Researcher: The target is an exoribonuclease phosphorolytic domain-containing protein from leotiomyceta.

Target sequence: MTDRRRINGPPGGTRPPVFASSIEPTKAERPQRQRQPNELRKIFLKTGLIPSASGSSYLEFEPSASLSAARTSPKSLIPPSSSLKLACTVHGPKPLPRSATFSPNIVLTTHVKYAPFAARKRKGHIRDASERDLGVHLETALRGVIVAERWPKSGLDITITILEAEDDRWWADAPDSHDAAWGMMNVLAGCITAASAAISDARIDCLDLVSGGVAAVVADEYADGSTSAPKLMLDTDPAEHRSILSACVVAYMPGRDEITELWLKGDNSKAAVGSVDQGLSHETLIDGAVDAARGAHSVLAEAVRESAMRFAGLSNGDST

Starting minibinder: HHHARRRRLEEMLEKLQEMIEQLEEIIVYFKDNGDNKWRIASLREIIQELREMQFIIREEMES

Modelled complex:
Amino acid sequence: MTDRRRINGPPGGTRPPVFASSIEPTKAERPQRQRQPNELRKIFLKTGLIPSASGSSYLEFEPSASLSAARTSPKSLIPPSSSLKLACTVHGPKPLPRSATFSPNIVLTTHVKYAPFAARKRKGHIRDASERDLGVHLETALRGVIVAERWPKSGLDITITILEAEDDRWWADAPDSHDAAWGMMNVLAGCITAASAAISDARIDCLDLVSGGVAAVVADEYADGSTSAPKLMLDTDPAEHRSILSACVVAYMPGRDEITELWLKGDNSKAAVGSVDQGLSHETLIDGAVDAARGAHSVLAEAVRESAMRFAGLSNGDST
Amino acid sequence: HHHARRRRLEEMLEKLQEMIEQLEEIIVYFKDNGDNKWRIASLREIIQELREMQFIIREEMES
Repeated sequence: MTDRRRINGPPGGTRPPVFASSIEPTKAERPQRQRQPNELRKIFLKTGLIPSASGSSYLEFEPSASLSAARTSPKSLIPPSSSLKLACTVHGPKPLPRSATFSPNIVLTTHVKYAPFAARKRKGHIRDASERDLGVHLETALRGVIVAERWPKSGLDITITILEAEDDRWWADAPDSHDAAWGMMNVLAGCITAASAAISDARIDCLDLVSGGVAAVVADEYADGSTSAPKLMLDTDPAEHRSILSACVVAYMPGRDEITELWLKGDNSKAAVGSVDQGLSHETLIDGAVDAARGAHSVLAEAVRESAMRFAGLSNGDST
Repeated sequence: HHHARRRRLEEMLEKLQEMIEQLEEIIVYFKDNGDNKWRIASLREIIQELREMQFIIREEMES
């Protein structure tokens, strides 16, 4: 045929079969939430995995069990839904490269980047904009946590690498661009928690640990086209809900009871549809996100304790 | 301008190589710490994708 590139593909590499991608039933099924409204996905978090960094972490969200249950057919050719996988590296404190500009505080630089195939649907300039937005939110969250005056004339580089993202086929409830925010809030929550772990692993002085948490107000759709009463859900997976009215992600320090970053989108005033407010105010949404962040904090605190024990030479020394 | 394009492609190659090196360190950790067979396999698949992207970029640099 005319396309020589397929014949001359990379040495030792293979191209994915075209048939698999062309037969994917992308609109066939939405997963259904099997978790209780206040139940979080499990978080896998480890620190100290990247010896070349000053501190490091690796985070996964557990894949949705409802996708696995929905695909109980043994003949399914569709791979299970992937979940968020990311790594964080911290480099520093290190001397600033130019002495022309004095800084009495550590200069924090954050970068968020996707591996080329981590986002299935959102690529190119959309992905690049997402990386910038995540970086700005993450930087704000971490500036509120780091004791910056401890390292004058120094830089700190924090890099998130998103290795695999949640399935973004259903991130948009509508064709406009703010629909991607629902999925990006989940990614940001993972970034916050992973970065806090990596910063602690690097022995950077912080006011507290900071974890991310997401909550959303959702409405179920009945067969007749009507919607259920709006309901607060924690750790919301956009794929599991056809109608998300509003959501937020917080960066939260439990020991200080303080939010260092808040990203809220949507309008709860439409939630009850011409009726009295059902108690689903923005405050309720933010409190829900804080509750989710407290759940993530449990995993974060355990990972940081493990890191601290390794630093002191106490990890697994006397076998448990 | 072909120098600017080549420079940008070289920067992309370097970024991909950094990701691969980080993943390889993570895989060493998981081999040494617990039963992580499926996690390691998943990370190796990602490395393969990154290396395939590097190959595509190197072909592009040949004009």

Every structure and binding effect we discuss is a computational prediction, not a measurement.

The first trial changes binder Gln22 to Asn, Ile26 to Thr and Glu52 to Asp. In helix 1, Gln22 touches target Ile50, and Ile26 touches target Leu49, Ile50 and Tyr58; Glu52, in helix 2, has no steady partner. Is binding predicted to drop?

Modeller: Yes, sharply, and no reliable pose emerges. Smaller, polar threonine may cover that hydrophobic patch poorly, though three changes share the result.

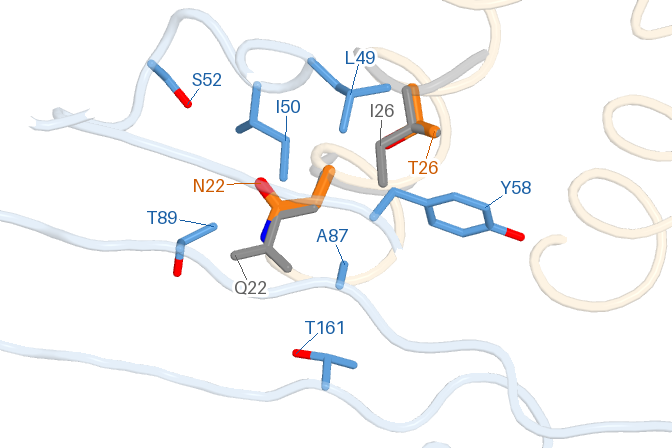
Binder Ile26 to Thr and Gln22 to Asn, overlaid on the earlier pose near target Leu49, Ile50 and Tyr58, with old side chains gray, new ones orange and target residues blue. Only one of the repeated predictions is pictured each time, with dashes for its possible hydrogen bonds; the text goes by what most predictions agree on, which may be fewer bonds.

Researcher: Binder Leu23 and Ile46, one on each helix, both rest against target Leu163. How would Leu23 to Ile with Ile46 to Met change engagement?

Modeller: It strengthens predicted engagement, making this the running best. Both keep that contact, and in a shifted pose binder Met46 and Leu50 gain target Phe117, while binder Ser42 loses its hydrogen bond to target Lys85. Broader hydrophobic packing may outweigh that loss.

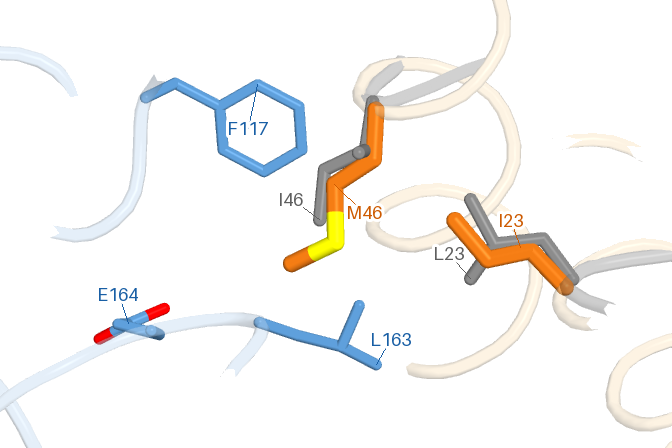
Binder Ile46 to Met and Leu23 to Ile beside target Phe117 and Leu163.

Researcher: Do Glu25 to Asp, Tyr29 to Arg and Ser42 to Val push affinity up or down? Binder Glu25 touches target Ile50 and Pro51 and hydrogen-bonds to target Ser52, including its backbone. Binder Tyr29 lies against target Lys46 and Leu49, and Ser42 now has no steady contact.

Modeller: Down, in the prediction. Asp25 keeps only target Pro51, Arg29 keeps only target Leu49, and Val42 grazes target Lys85. Binder Ile26 also loses target Tyr58. Thinner packing along helix 1 is a plausible cause.

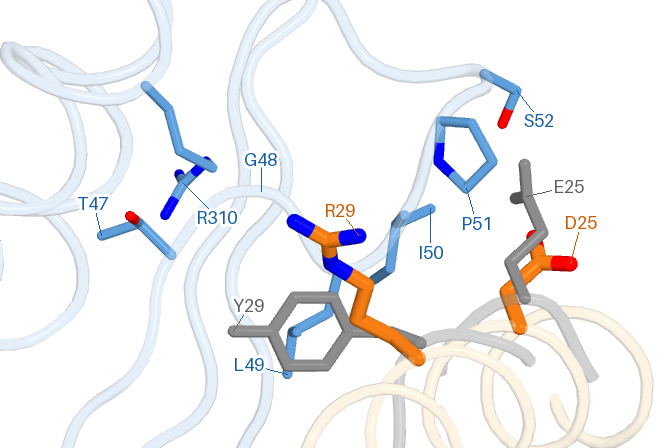
Binder Tyr29 to Arg and Glu25 to Asp near target Leu49, Ile50, Pro51 and Ser52.

Researcher: What happens with Arg39 to Leu and Ala41 to Gly, in helix 2? Binder Arg39 leans on target Phe44 and forms a salt bridge with target Glu60; Ala41 has no regular partner.

Modeller: Predicted binding deteriorates greatly, with no dependable pose. Leucine cannot form the salt bridge, and glycine tends to destabilize helices, so either could be responsible.

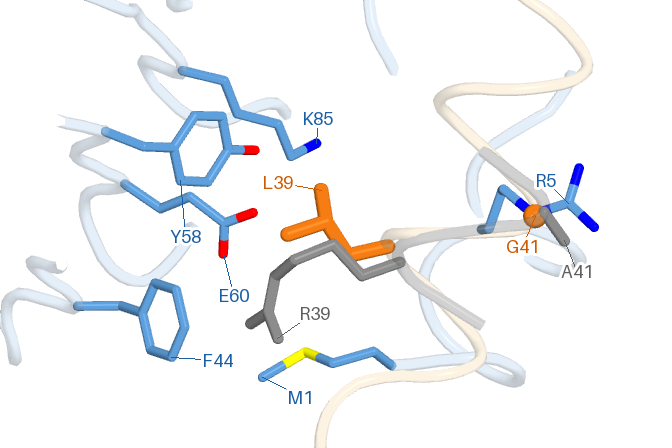
Binder Arg39 to Leu and Ala41 to Gly, overlaid on the earlier pose near target Phe44 and Glu60.

Researcher: Assume Met19 to Tyr, Gln22 to Leu and Ser42 to Thr. Binder Met19, in helix 1, contacts target Lys113, Ala115 and Thr161. Gln22 touches target Ile50 and now hydrogen-bonds to target Thr161, while Ser42 is free. Is binding predicted to drop?

Modeller: No, it's predicted to stay level. Tyr19 exchanges target Lys113 for Pro116 and a hydrogen bond to the target's Tyr114 backbone. Leu22 sits against target Ile50 and Thr161, Thr42 brushes target Lys85, and binder Glu25 loses its backbone hydrogen bond. Gains and losses may cancel.

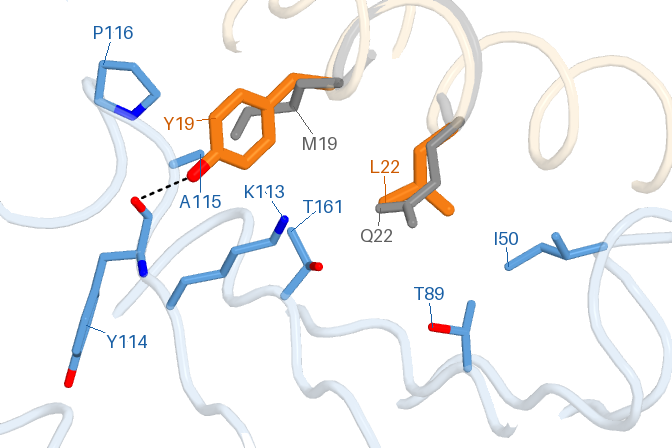
Binder Met19 to Tyr and Gln22 to Leu near target Ile50, Tyr114, Pro116 and Thr161.

Researcher: Neither binder Ser42 nor Glu45, in helix 2, holds the target steadily. How would Ser42 to Val with Glu45 to Arg affect engagement?

Modeller: Predicted engagement is about unchanged. Val42 grazes target Pro79, and Arg45 lies against target Leu77, hydrogen-bonding to its backbone. These added contacts bring no evident benefit.

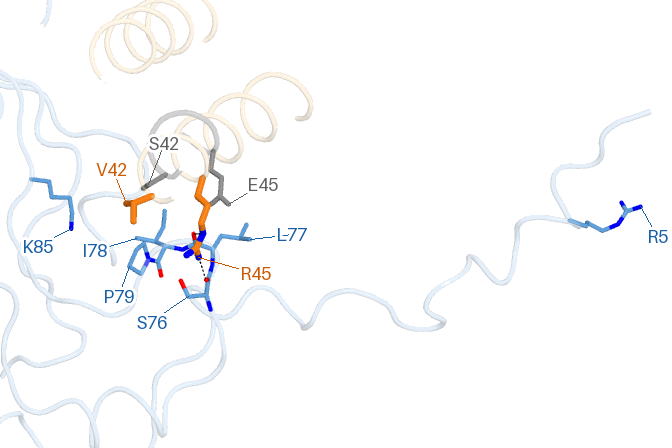
Binder Glu45 to Arg and Ser42 to Val near target Leu77 and Pro79.

Researcher: Do Glu25 to Trp and Ala41 to Gln move affinity up or down? Glu25 holds the target's Ile50–Ser52 loop, whereas Ala41 has no steady partner.

Modeller: Neither, the prediction suggests. Trp25 retains target Ile50 and Pro51 without the hydrogen bonds, Gln41 stays free, and binder Ser42 regains its bond to target Lys85. That bond or the broad ring may compensate.

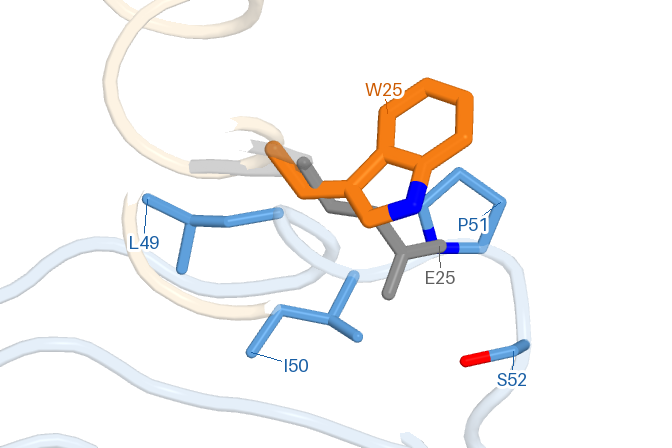
Binder Glu25 to Trp beside target Ile50, Pro51 and Ser52.

Researcher: What happens when the binder carries Phe30 to Tyr and Glu45 to Ile? Phe30, in helix 1, nestles against target Phe44, Leu49 and Tyr58; Glu45 is unengaged.

Modeller: Predicted binding deteriorates badly. Neither new residue makes steady contact, and binder Glu25 loses target Ile50 and Ser52. Tyrosine's hydroxyl may be hard to accommodate in that hydrophobic cluster.

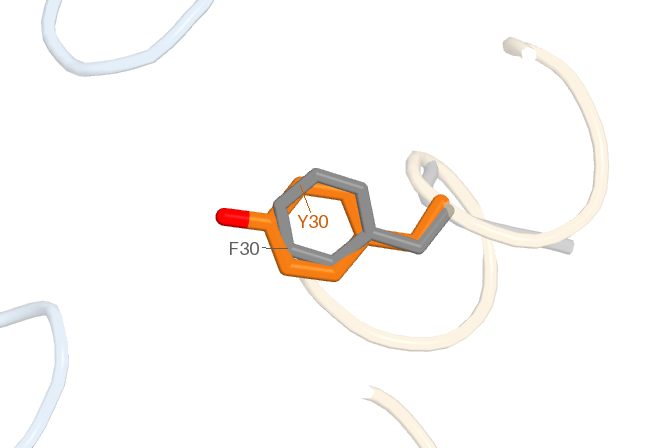
Binder Phe30 to Tyr, with no target residue near enough to be drawn.

Researcher: Assume Glu25 to Asp, Ile26 to Lys and Leu50 to Ser. Glu25 holds the target's Ile50–Ser52 loop, and Ile26 touches target Ile50 and Tyr58. Binder Leu50, in helix 2, covers target Pro116 and Phe117. Is binding predicted to drop?

Modeller: Yes, steeply, with a different pose. Asp25 and Ser50 have no steady partners, and Lys26 only skims target Pro116. Charged or polar replacements probably undermine both hydrophobic patches.

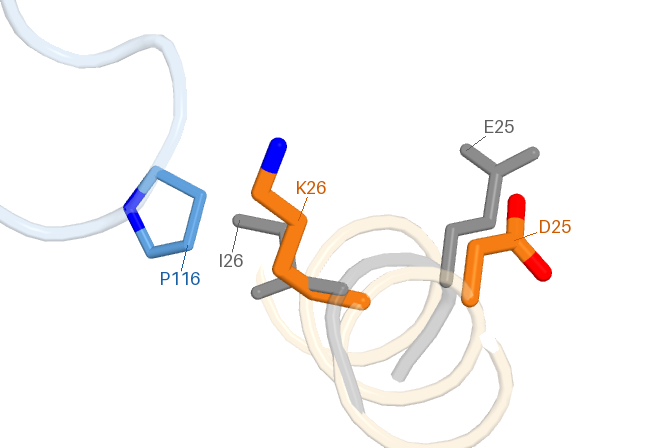
Binder Glu25 to Asp and Ile26 to Lys, with target Pro116.

Researcher: How would Leu16 to Gly, Glu18 to Tyr and Leu50 to Asp alter engagement? In helix 1, Leu16 touches target Pro116 and Glu18 brushes target Lys113. Leu50 covers target Pro116 and Phe117.

Modeller: They weaken predicted engagement. Gly16 loses contact, Tyr18 grazes target Thr89 and His91, and Asp50 keeps only target Phe117. Binder Met19 picks up target Pro116, but Ile26 loses target Tyr58. Removing both leucines likely leaves the proline poorly covered.

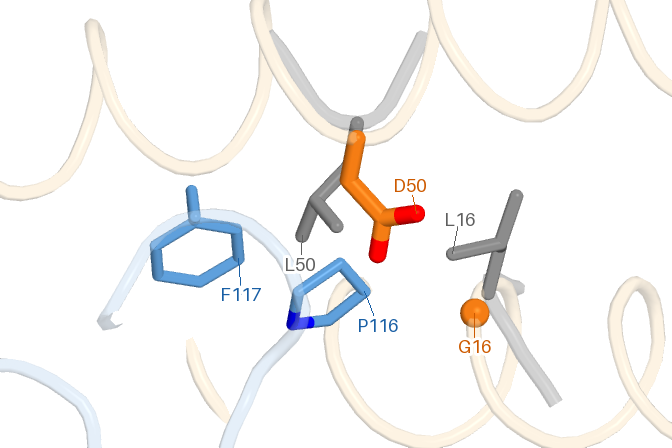
Binder Leu50 to Asp and Leu16 to Gly near target Pro116 and Phe117.

Researcher: Do Arg8 to Glu, Gln22 to Leu and Ile26 to Met push affinity up or down? Binder Arg8, early in helix 1, has no steady contact. Gln22 meets target Ile50 and Thr161, and Ile26 meets target Ile50 and Tyr58.

Modeller: Up, by prediction, and this becomes the running best. Glu8 stays free, Leu22 keeps both partners without the hydrogen bond, and Met26 adds target Leu49 and Leu163. Flexible methionine may fill the space better, though its contribution isn't isolated.

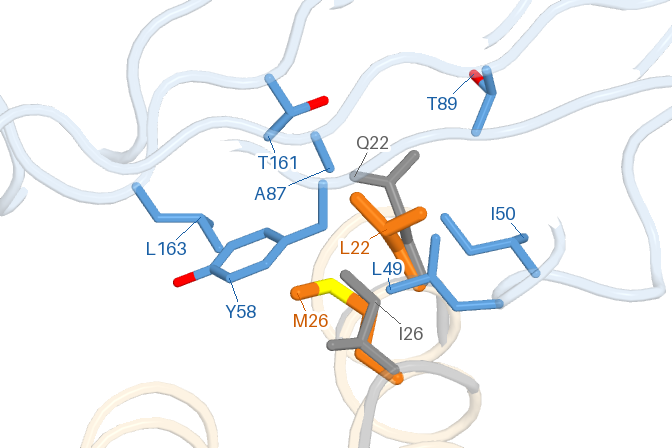
Binder Ile26 to Met and Gln22 to Leu near target Leu49, Ile50, Tyr58 and Leu163.

Researcher: What happens with Glu25 to Gln and Met53 to Phe? Glu25 still holds the target's Ile50–Ser52 loop, and Met53, in helix 2, touches target Pro116.

Modeller: Binding probably stays level, the model indicates. Both replacements keep the same contacts. Glutamine preserves the hydrogen bonds, so a negative charge seems unnecessary there.

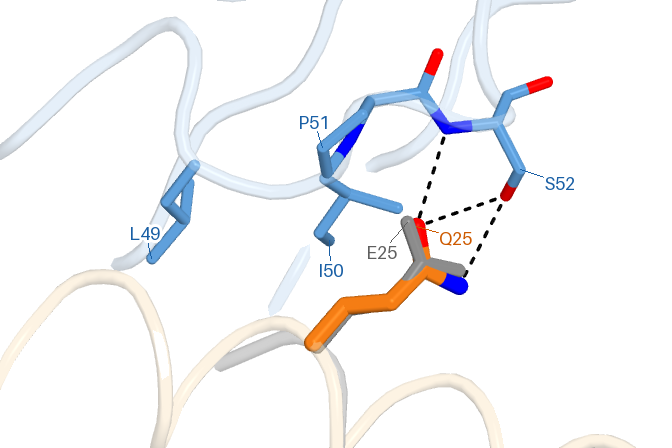
Binder Glu25 to Gln beside target Ile50, Pro51 and Ser52.

Researcher: Assume Met19 to Leu and Ser42 to Ile. Met19 contacts target Lys113, Ala115 and Thr161, and Ser42 now skims target Lys85. Is binding predicted to drop?

Modeller: No, it's predicted to hold level. Leu19 touches target Ile7 and Ala115, Ile42 reaches target Phe19 and Pro79, and binder Glu18 loses a salt bridge with target Lys113. New packing may offset the losses.

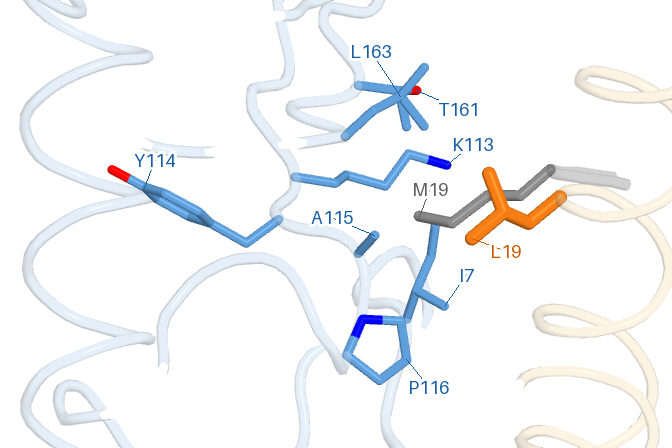
Binder Met19 to Leu near target Ile7, Lys113 and Ala115.

Researcher: How would Glu25 to Tyr, Asn36 to Ile and Glu60 to Trp change engagement? Glu25 holds the target's Ile50–Ser52 loop. Asn36, between the binder's helices, brushes target Phe44, and binder Glu60, in helix 2, is free.

Modeller: They greatly weaken predicted engagement, leaving no reliable pose. The contacts don't explain why: tryptophan was tolerated at binder position 25, so bulk alone is an unlikely cause.

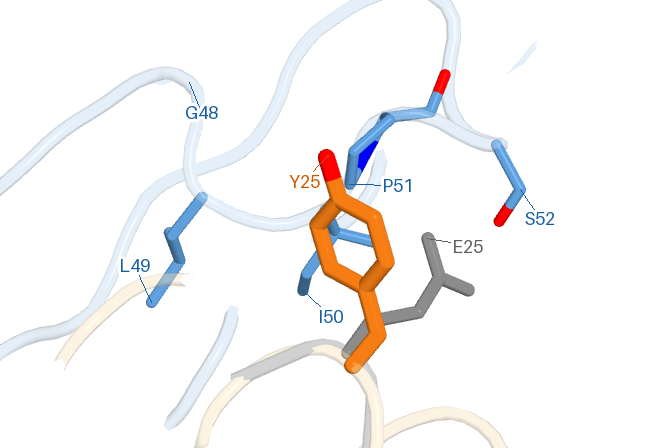
Binder Glu25 to Tyr, overlaid on the earlier pose near target Ile50, Pro51 and Ser52.

Researcher: Does Glu25 to Tyr with Phe30 to Tyr send affinity up or down? Glu25 holds that same target loop, and Phe30 touches target Phe44, Leu49 and Tyr58.

Modeller: Far down in the prediction, again without a trustworthy pose. Each change has appeared in another large loss, so their effects can't be separated.

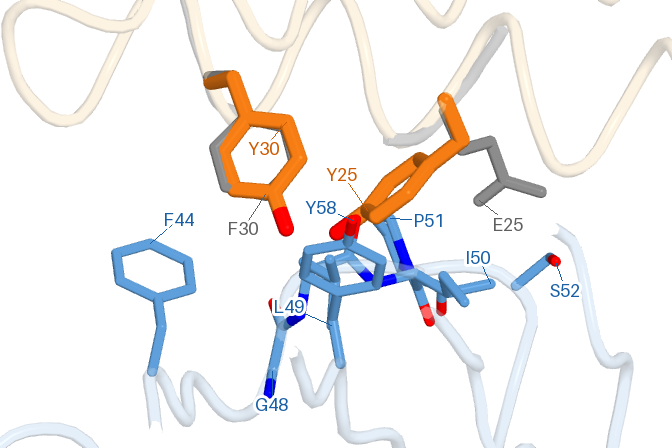
Binder Glu25 to Tyr and Phe30 to Tyr, overlaid on the earlier pose near target Phe44, Leu49, Ser52 and Tyr58.

Researcher: What happens with Met26 to Gln, Tyr29 to Asn and Phe30 to Ile? All three touch target Leu49. Met26 also reaches target Ile50, Tyr58 and Leu163, Tyr29 reaches target Lys46, and Phe30 reaches target Phe44 and Tyr58.

Modeller: Predicted binding deteriorates severely, and the binder sits differently. Gln26 lands on target Pro116, while Asn29 and Ile30 lack steady contacts. Losing methionine and both rings probably dismantles a hydrophobic anchor.

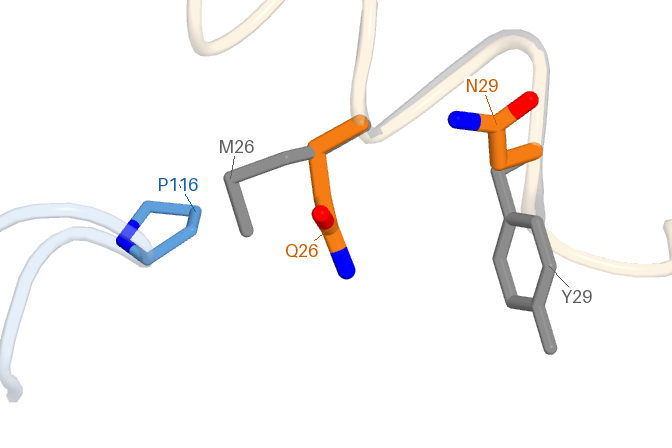
Binder Met26 to Gln and Tyr29 to Asn, with target Pro116.

Researcher: Which design is best overall?

Modeller: The one carrying Arg8 to Glu, Gln22 to Leu, Leu23 to Ile, Ile26 to Met and Ile46 to Met. It is predicted to bind better than the start, with a confidently modelled interface.

Final sequence: HHHARRRELEEMLEKLQEMIELIEEMIVYFKDNGDNKWRIASLREMIQELREMQFIIREEMES

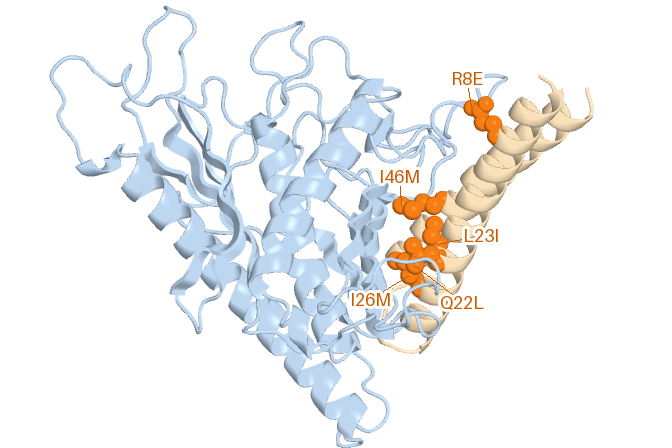
The final complex, with the target pale blue, the binder pale orange and changed side chains as orange spheres.

Researcher: What does this target want from a binder?

Modeller: The predictions favor hydrophobic cover of two patches. Binder Leu22, Met26, Tyr29 and Phe30 cover the one around target Phe44, Leu49, Ile50 and Tyr58. Binder Leu16, Ile23, Met46, Leu50 and Met53 cover target Pro116, Phe117 and Leu163.

They also favor keeping binder Arg39 opposite target Glu60, and glutamate or glutamine at binder position 25 for target Ser52, though tryptophan is tolerated. Binder position 19 accepts several large, mostly nonpolar residues, and position 42 is permissive.

Since changes came in groups, the cautions are inferences: avoid polar or charged residues at binder positions 26 and 50, replacing Tyr29, Phe30 or Arg39, aspartate or tyrosine at 25, and glycine within the helices.